Researcher: The target is 6-carboxy-5,6,7,8-tetrahydropterin synthase, with this sequence: MIYITRKASFNAAHKLSRPDWTEAQNTEVYGKCANPNWHGHNYQLYVTVKGEINPETGFLVDLKWLKDITNTYVVDKIDHKNLNLDVDFMKGKLASTENLAIAIWEELVNLIAESGAQLHSIKIYETENNFVEYFGQ

The starting design is a 75-residue minibinder: GRYRLRVNGEFVSLSEEELRELFRTLAKNGVEVNVLLEDASEDDDDDDEVFIRRDPDSPITEEQFKKLIEQIVNQ

In silico complex, binder last:
């Protein structure tokens, strides 16, 4: 068994806001994270796949391919953008780090399965001390 | 492409084929590993940095693992 993790970084703005709530309700529940002017984070993303080394290729997956799909389907869709407004796979979702991790899993899981590997986890650091790790429940 | 592997505090440049052979040898020896790939930290938009850590449940010691890495890299 080998675990391979691709680390990536992106910057994005967001706020925590339920559209069916008033601004006062959102502020009461989410505090400063509901600020109507949005705020930004420098996220660190870790995409971990697992499986067995293919004896013919010497890889679990092509490492450049893993980098390229992470960039194409995730990082390039998010980086320097607004999670609430500009990221299609976040549409209709609360822009929390938990939901971001779940959405990224959903973008990658079938592509990685088709490669013969298994998506193991998505880990996202919102700040140095705050992270979420999702295992695909 | 090429990869930069950290060995004993220094980077060693590996071709893609050399890295594949490293993975084959680790698998053949039953060594479970965690591999981290990240962008190079330097300006010269060169090779990805690769970090390999032995899983604590692996059948070999950390010292044996380091020697195995050095042997593969130096062949």
């Amino acid at each position: 068994m080998i675990y391979i993790t691709r680390k990536a970084s992106f910057n994005a703005a967001h706020k925590l806001s339920r559209p069916d709530w008033t601004e006062a309700q959102n502020t009461e529940v989410y505090g400063k994270c509901a600020n109507p002017n949005w705020h930004g984070h420098n996220y660190q993303l870790y995409v971990t796949v697992k499986g067995e080394i293919n004896p013919e290729t010497g890889f679990l997956v092509d490492l450049k391919w893993l980098k390229d799909i992470t960039n194409t389907y995730v990082v390039d869709k998010i980086d320097h953008k607004n999670l609430n407004l500009d990221v299609d796979f976040m549409k209709g979702k609360l822009a929390s780090t938990e939901n971001l991790a779940i959405a990224i899993w959903e973008e990658l899981v079938n592509l990685i399965a088709e490669s013969g590997a298994q998506l193991h986890s998505i880990k996202i650091y919102e700040t140095e001390n705050n992270f979420v790790e999702y295992f695909g429940q | 492409g090429r990869y930069r592997l950290r060995v004993n505090g220094e980077f060693v440049s590996l071709s893609e084929e050399e890295l594949r052979e490293l993975f084959r040898t680790l698998a053949k020896n039953g060594v479970e590993v965690n591999v981290l790939l990240e962008d190079a930290s330097e300006d010269d938009d060169d090779d990805d940095e690769v970090f390999i850590r032995r899983d604590p449940d692996s059948p070999i010691t950390e010292e044996q693992f380091k020697k195995l890495i050095e042997q593969i890299v130096n062949q």

Where do they meet?

Modeller: Every structure and binding outcome here is a computer prediction, not a measurement. The binder's third strand pairs, backbone to backbone, with target residues Y3 to K7. Its first helix covers a hydrophobic patch formed by target I2, I53 and F59, while binder D39 and D48 make salt bridges with target R6 and K67.

Researcher: With that design as the current lead, what does E17A do?

Modeller: It is predicted to be neutral, so the lead stays. Neither glutamate nor alanine keeps a contact with the target from this first-helix position.

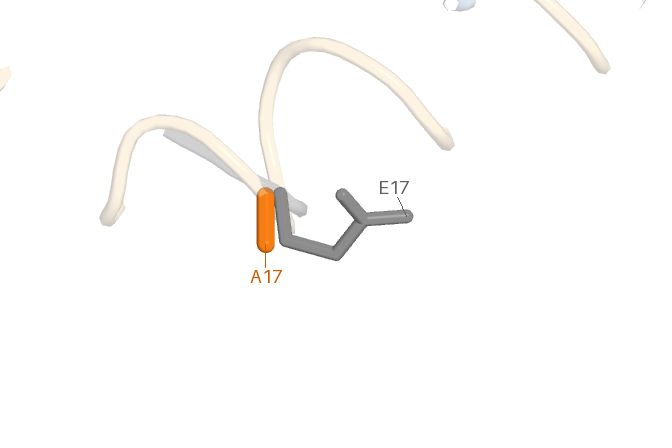
E17A, with the old side chain gray and the new one orange; target residues, blue in close-ups, are too distant to appear. In every panel, a dashed line is a polar contact in that particular model; a bond that most other predictions lack is treated as absent in the text.

Researcher: And R20I+F23H, in the same helix?

Modeller: That mutant comes out far behind in the prediction. In the lead, R20 hydrogen-bonds to the backbone of target T57, and F23 rests on target I2, I53 and F59. The mutant cannot be placed reliably. Polar histidine may suit that patch poorly, but the edits cannot be judged separately.

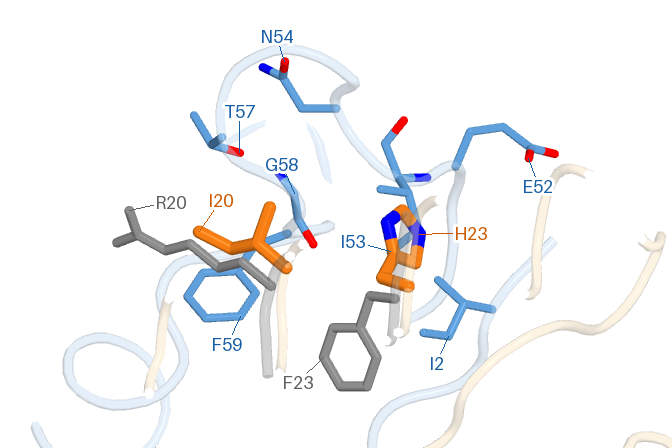
R20I+F23H laid onto the earlier pose, near target I2, I53, T57 and F59.

Researcher: What about D45E?

Modeller: The predicted effect is neutral, and it is not kept. This loop residue gains a methylene and stays acidic, with no lasting target contact either way.

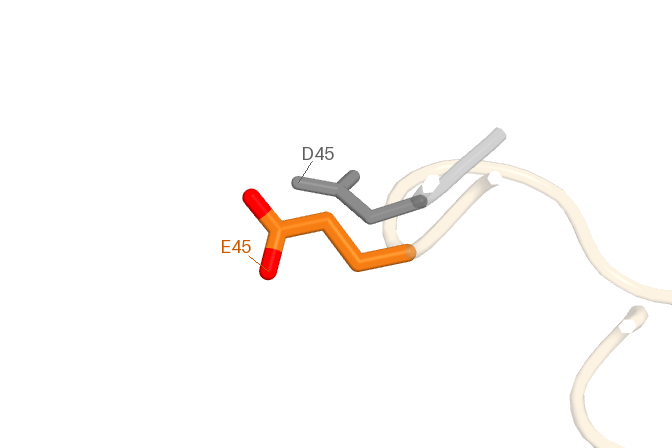
D45E, with no target residue near enough to draw.

Researcher: How does F23L+D45E+Q71E fare?

Modeller: It is predicted to be beneficial and becomes the current lead. Where F23 lay against the hydrophobic patch, the smaller leucine only grazes target I2, I53 and G58. E45 now makes a backbone hydrogen bond to target K67, while position 71, in the second helix, stays off the interface. Leucine may let the first helix settle more comfortably, though this mutant alone cannot assign the credit.

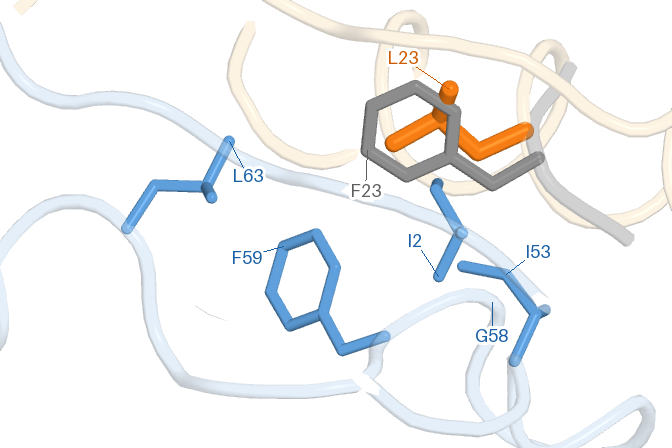
F23L beside target I2, I53, G58, F59 and L63.

Researcher: What happens with E16K+D46E?

Modeller: It is expected to be a much weaker binder. In the first helix, E16 lies on target F59 near the like charge of target D62, and lysine makes a salt bridge with that aspartate. Loop residue 46 brushes target K67 before and after. The new charge pairing looks attractive, so the contacts do not explain the loss.

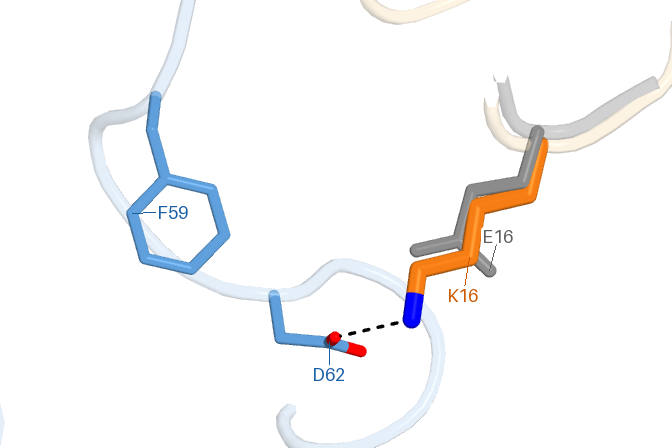
E16K with target F59 and D62.

Researcher: And L23T+V35F+L37Y?

Modeller: The predicted effect is strongly negative, and no dependable pose emerges. In the lead, V35 and L37 pair with the target strand and lay their side chains on hydrophobic surface. Aromatic rings may be too bulky there, and threonine makes the helix face more polar, but any of the three could be responsible.

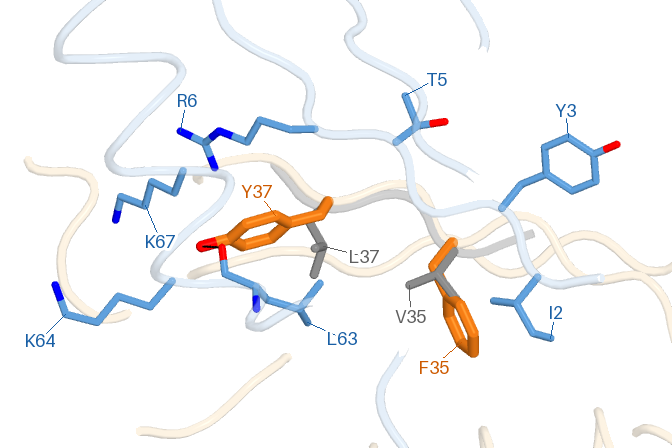
V35F+L37Y among target I2, Y3, T5, R6, L63 and K67.

Researcher: What does L23F do alone?

Modeller: This reversal is inferior by the score, so leucine stays. Phenylalanine sits more fully on target I53 and F59, but binder R24 loses its hydrogen bond to the backbone of target T57. The ring may nudge the helix out of place. This isolates a preference for leucine here, despite its lighter contact.

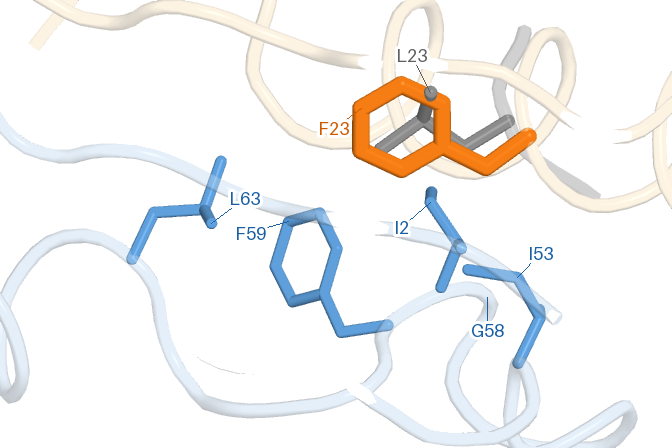
L23F near target I2, I53, G58, F59 and L63.

Researcher: What about V33E, in the third strand?

Modeller: It is predicted to be highly deleterious. Both residues touch target I2 and pair with the backbone of target Y3, so no lost contact accounts for it. A likely cost is pressing a charged group against isoleucine, and glutamate also favors strands less than valine does.

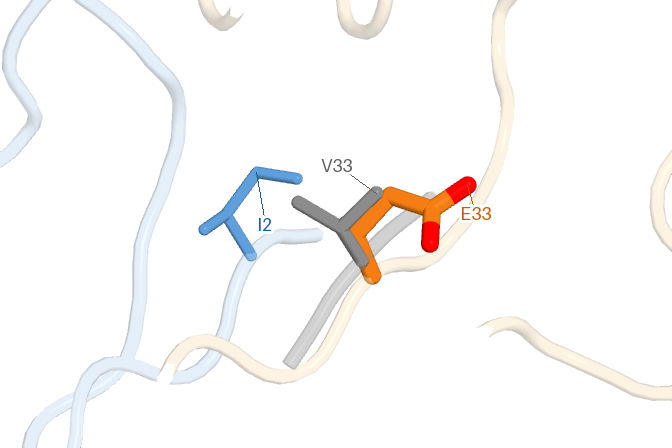
V33E next to target I2.

Researcher: How about R20S+D48W?

Modeller: That mutant falls far behind in the prediction. Serine still touches target F59 and hydrogen-bonds to the backbone of target T57. In the fourth strand, tryptophan exchanges the salt bridges to target R6 and K67 for packing against target L63, K64 and K67. Binder V35 also leaves target I2. Losing the acid beside two basic residues is a plausible cause, though not an isolated one.

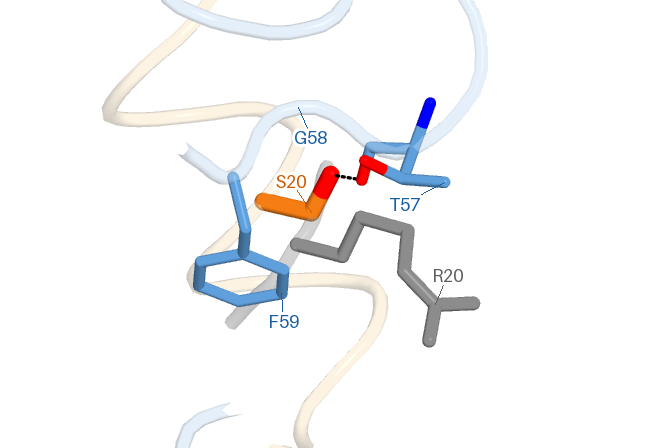
R20S with target T57, G58 and F59.

Researcher: And T61S?

Modeller: It comes out level in the prediction and is not carried forward. Neither loop residue holds on to the target. Elsewhere, binder L23 gains contact with target I2, while binder R24 loses hydrogen bonds to the backbone of target P55 and E56.

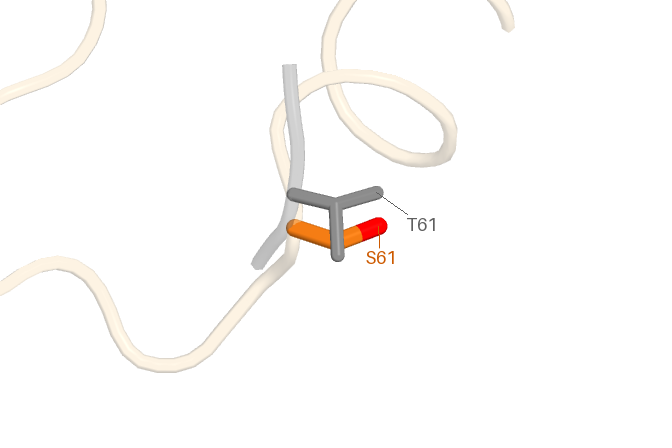
T61S, with no target residue within drawing range.

Researcher: What is the result for L23M+R24E+K28E?

Modeller: A much weaker binder is expected. Along the first helix, methionine reaches target I4, E24 touches target I53 but lacks arginine's hydrogen bonds to the target backbone from P55 to T57, and E28 loses a glancing contact with target P55. Binder E16 gains target L63, while binder A27 and V35 lose target I53 and I2, respectively. The two charge reversals may shift the helix, although methionine could contribute.

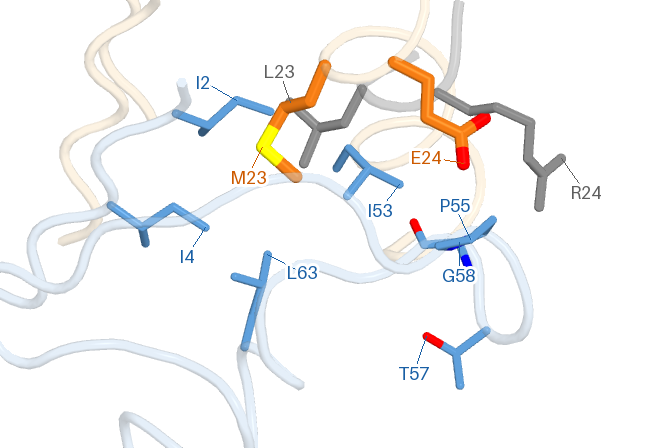
L23M+R24E near target I2, I4, I53, P55 and T57.

Researcher: What does R20M do?

Modeller: The predicted effect is positive, making this the current lead. Arginine lay against target T57 and F59, whereas methionine lies against target F59 and L63. Binder E16 gains packing and a hydrogen bond to the backbone at target L63, and binder E17 reaches target F59. A flexible, uncharged chain probably suits this hydrophobic surface better. Binder R24 loses its hydrogen bonds to the target loop, so they appear dispensable here.

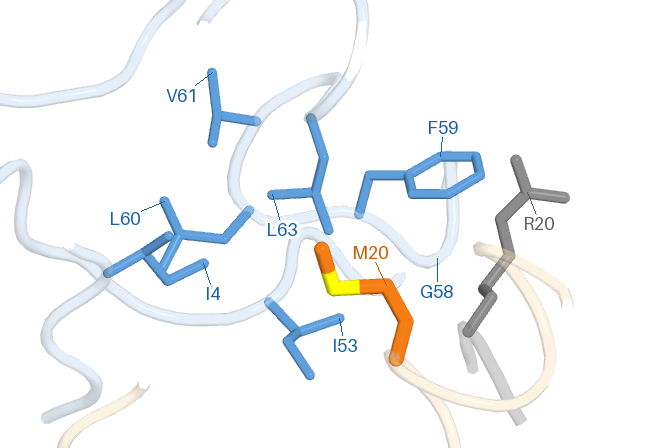
R20M among target I4, I53, F59 and L63.

Researcher: And E17S+L36I+L37H?

Modeller: It comes out behind in the prediction. Serine retains little contact with target F59. On the third strand, L36 rested on target T5 and Y46, but isoleucine only skims target T5 and K7. H37 keeps the backbone pairing and target L63, while trading target I4 for K67. Binder N34 gains contacts, but binder M20, V35 and D48 lose their links to target L63, I4 and R6, respectively. Poorer hydrophobic packing may underlie the decline.

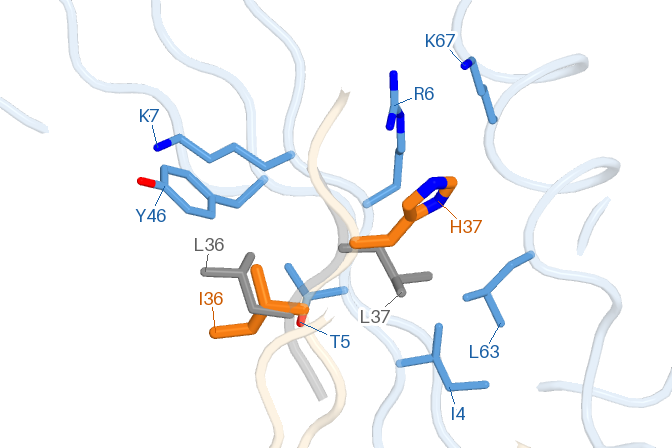
L36I+L37H beside target I4, T5, K7, Y46, L63 and K67.

Researcher: What about A27S+E32T?

Modeller: This mutant is superior by the score and becomes the current lead. A27, in the first helix, had no persistent contact, whereas serine touches target I2 and hydrogen-bonds to target E52. In the loop before the third strand, glutamate only grazed target M1, and threonine rests on both M1 and Y3 of the target. Small polar side chains seem to fit this rim, though either edit could supply the gain.

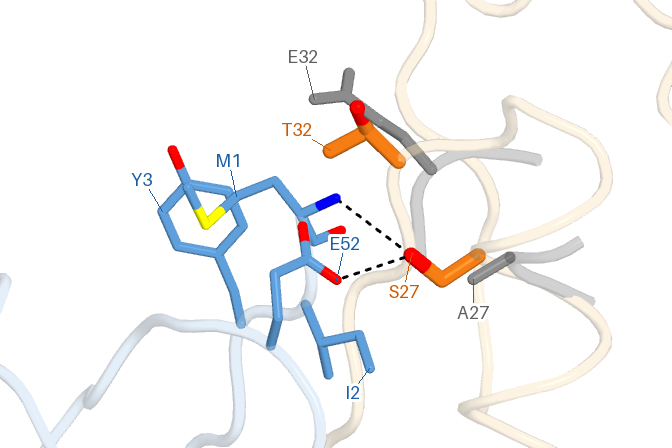
A27S+E32T with target M1, I2, Y3 and E52.

Researcher: How does T32F+L36A+D48N compare?

Modeller: It is predicted to be strongly deleterious. Phenylalanine loses target Y3 and hardly reaches target M1. Alanine is too short to cover target T5 and Y46 as leucine did. Asparagine keeps a hydrogen bond to target R6 but cannot form salt bridges. Binder S27 also loses its contacts, and binder V33 its backbone bond to target M1, so the damage may have several sources.

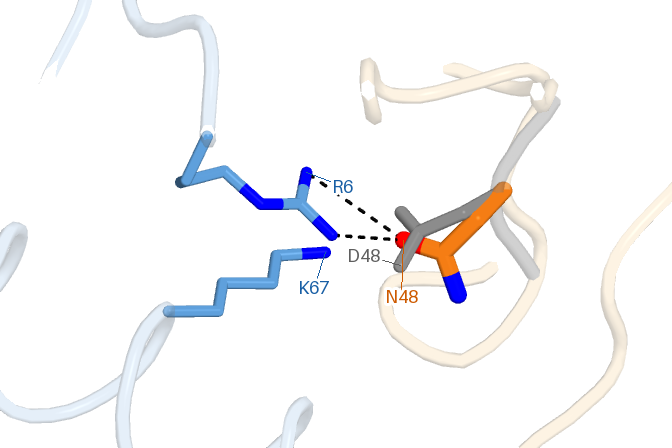
D48N facing target R6 and K67.

Researcher: And L37E+D48W?

Modeller: It is far inferior by the score. E37 preserves the strand pairing and contact with target L63 but loses target I4. W48 leans on target K67 without the salt bridges, and binder M20 comes away from target I53. Adding charge at a hydrophobic spot while removing it beside a basic one probably suits neither.

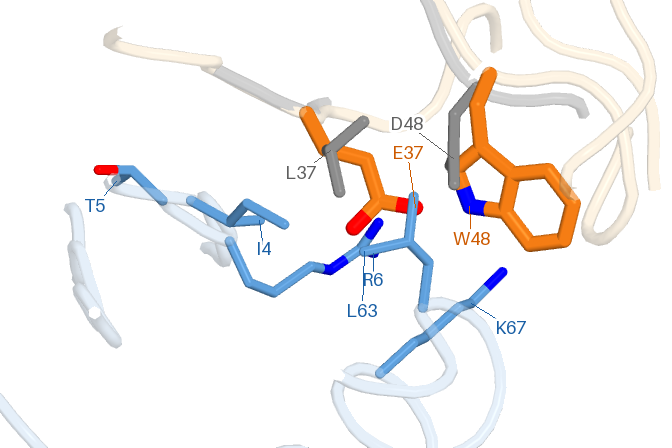
L37E+D48W near target I4, T5, R6, L63 and K67.

Researcher: What happens with V35Y+L36Q?

Modeller: The predicted effect is large and negative. In the lead, V35 sits on target I4, and L36 on target T5 and Y46. The mutant's placement is too uncertain to read contacts from. Tyrosine may crowd the paired strands, as phenylalanine may have at 35, but neither appears as a lone edit.

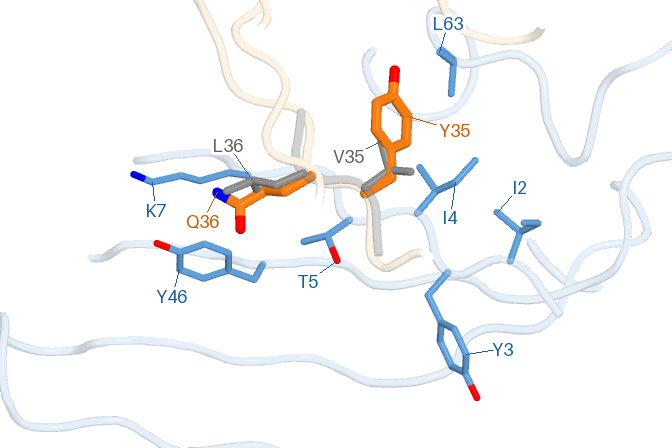
V35Y+L36Q beside target I2, Y3, I4, T5 and Y46.

Researcher: What about E38W+E45W?

Modeller: It is expected to be a weaker binder and is not kept. On the third strand, W38 touches target K7 as glutamate did, but without an opposite charge. In the loop, W45 loses the backbone hydrogen bond to target K67. Acids may simply suit these lysines better than bulky rings do.

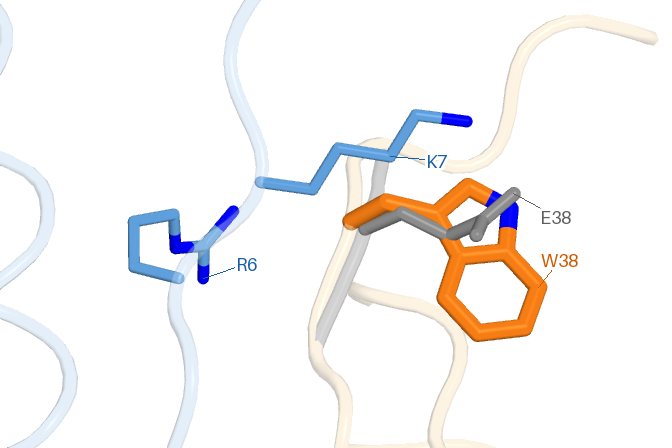
E38W with target R6 and K7.

Researcher: Which design is best overall?

Modeller: The one carrying R20M+F23L+A27S+E32T+D45E+Q71E. It comes out far ahead of the start in the prediction, with a confidently modelled interface. Its sequence is: GRYRLRVNGEFVSLSEEELMELLRTLSKNGVTVNVLLEDASEDDEDDDEVFIRRDPDSPITEEQFKKLIEEIVNQ

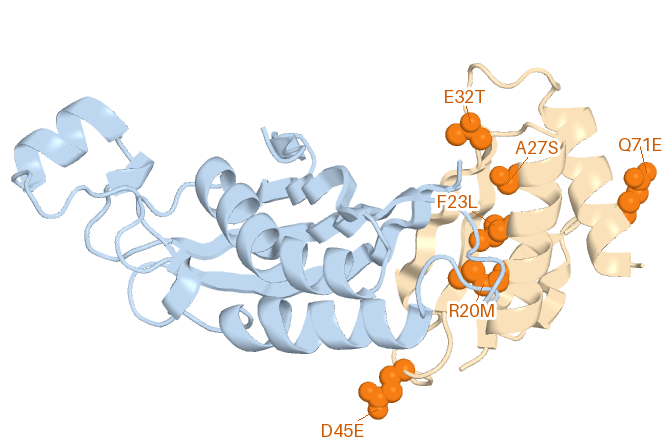
The final complex, with the target pale blue, the binder pale orange and side chains that differ from the start as orange spheres.

Researcher: So what does this target want from a binder?

Modeller: The predictions favor a strand paired with target M1 to K7, with valines at binder 33 and 35 and leucines at 36 and 37. Over the hydrophobic patch, they prefer methionine to arginine at binder 20 and leucine to phenylalanine at 23. At the rim they favor binder S27 and T32, judged as a pair. Facing target R6 and K67, the best design keeps the acids D39 and D48.

They disfavor glutamate at binder 33. On the less certain evidence of combined edits, they also disfavor aromatics at 35, polar or charged residues at 37, loss of the acid at 48, tryptophans at 38 and 45, and charge reversals in the first helix, even where a new salt bridge forms.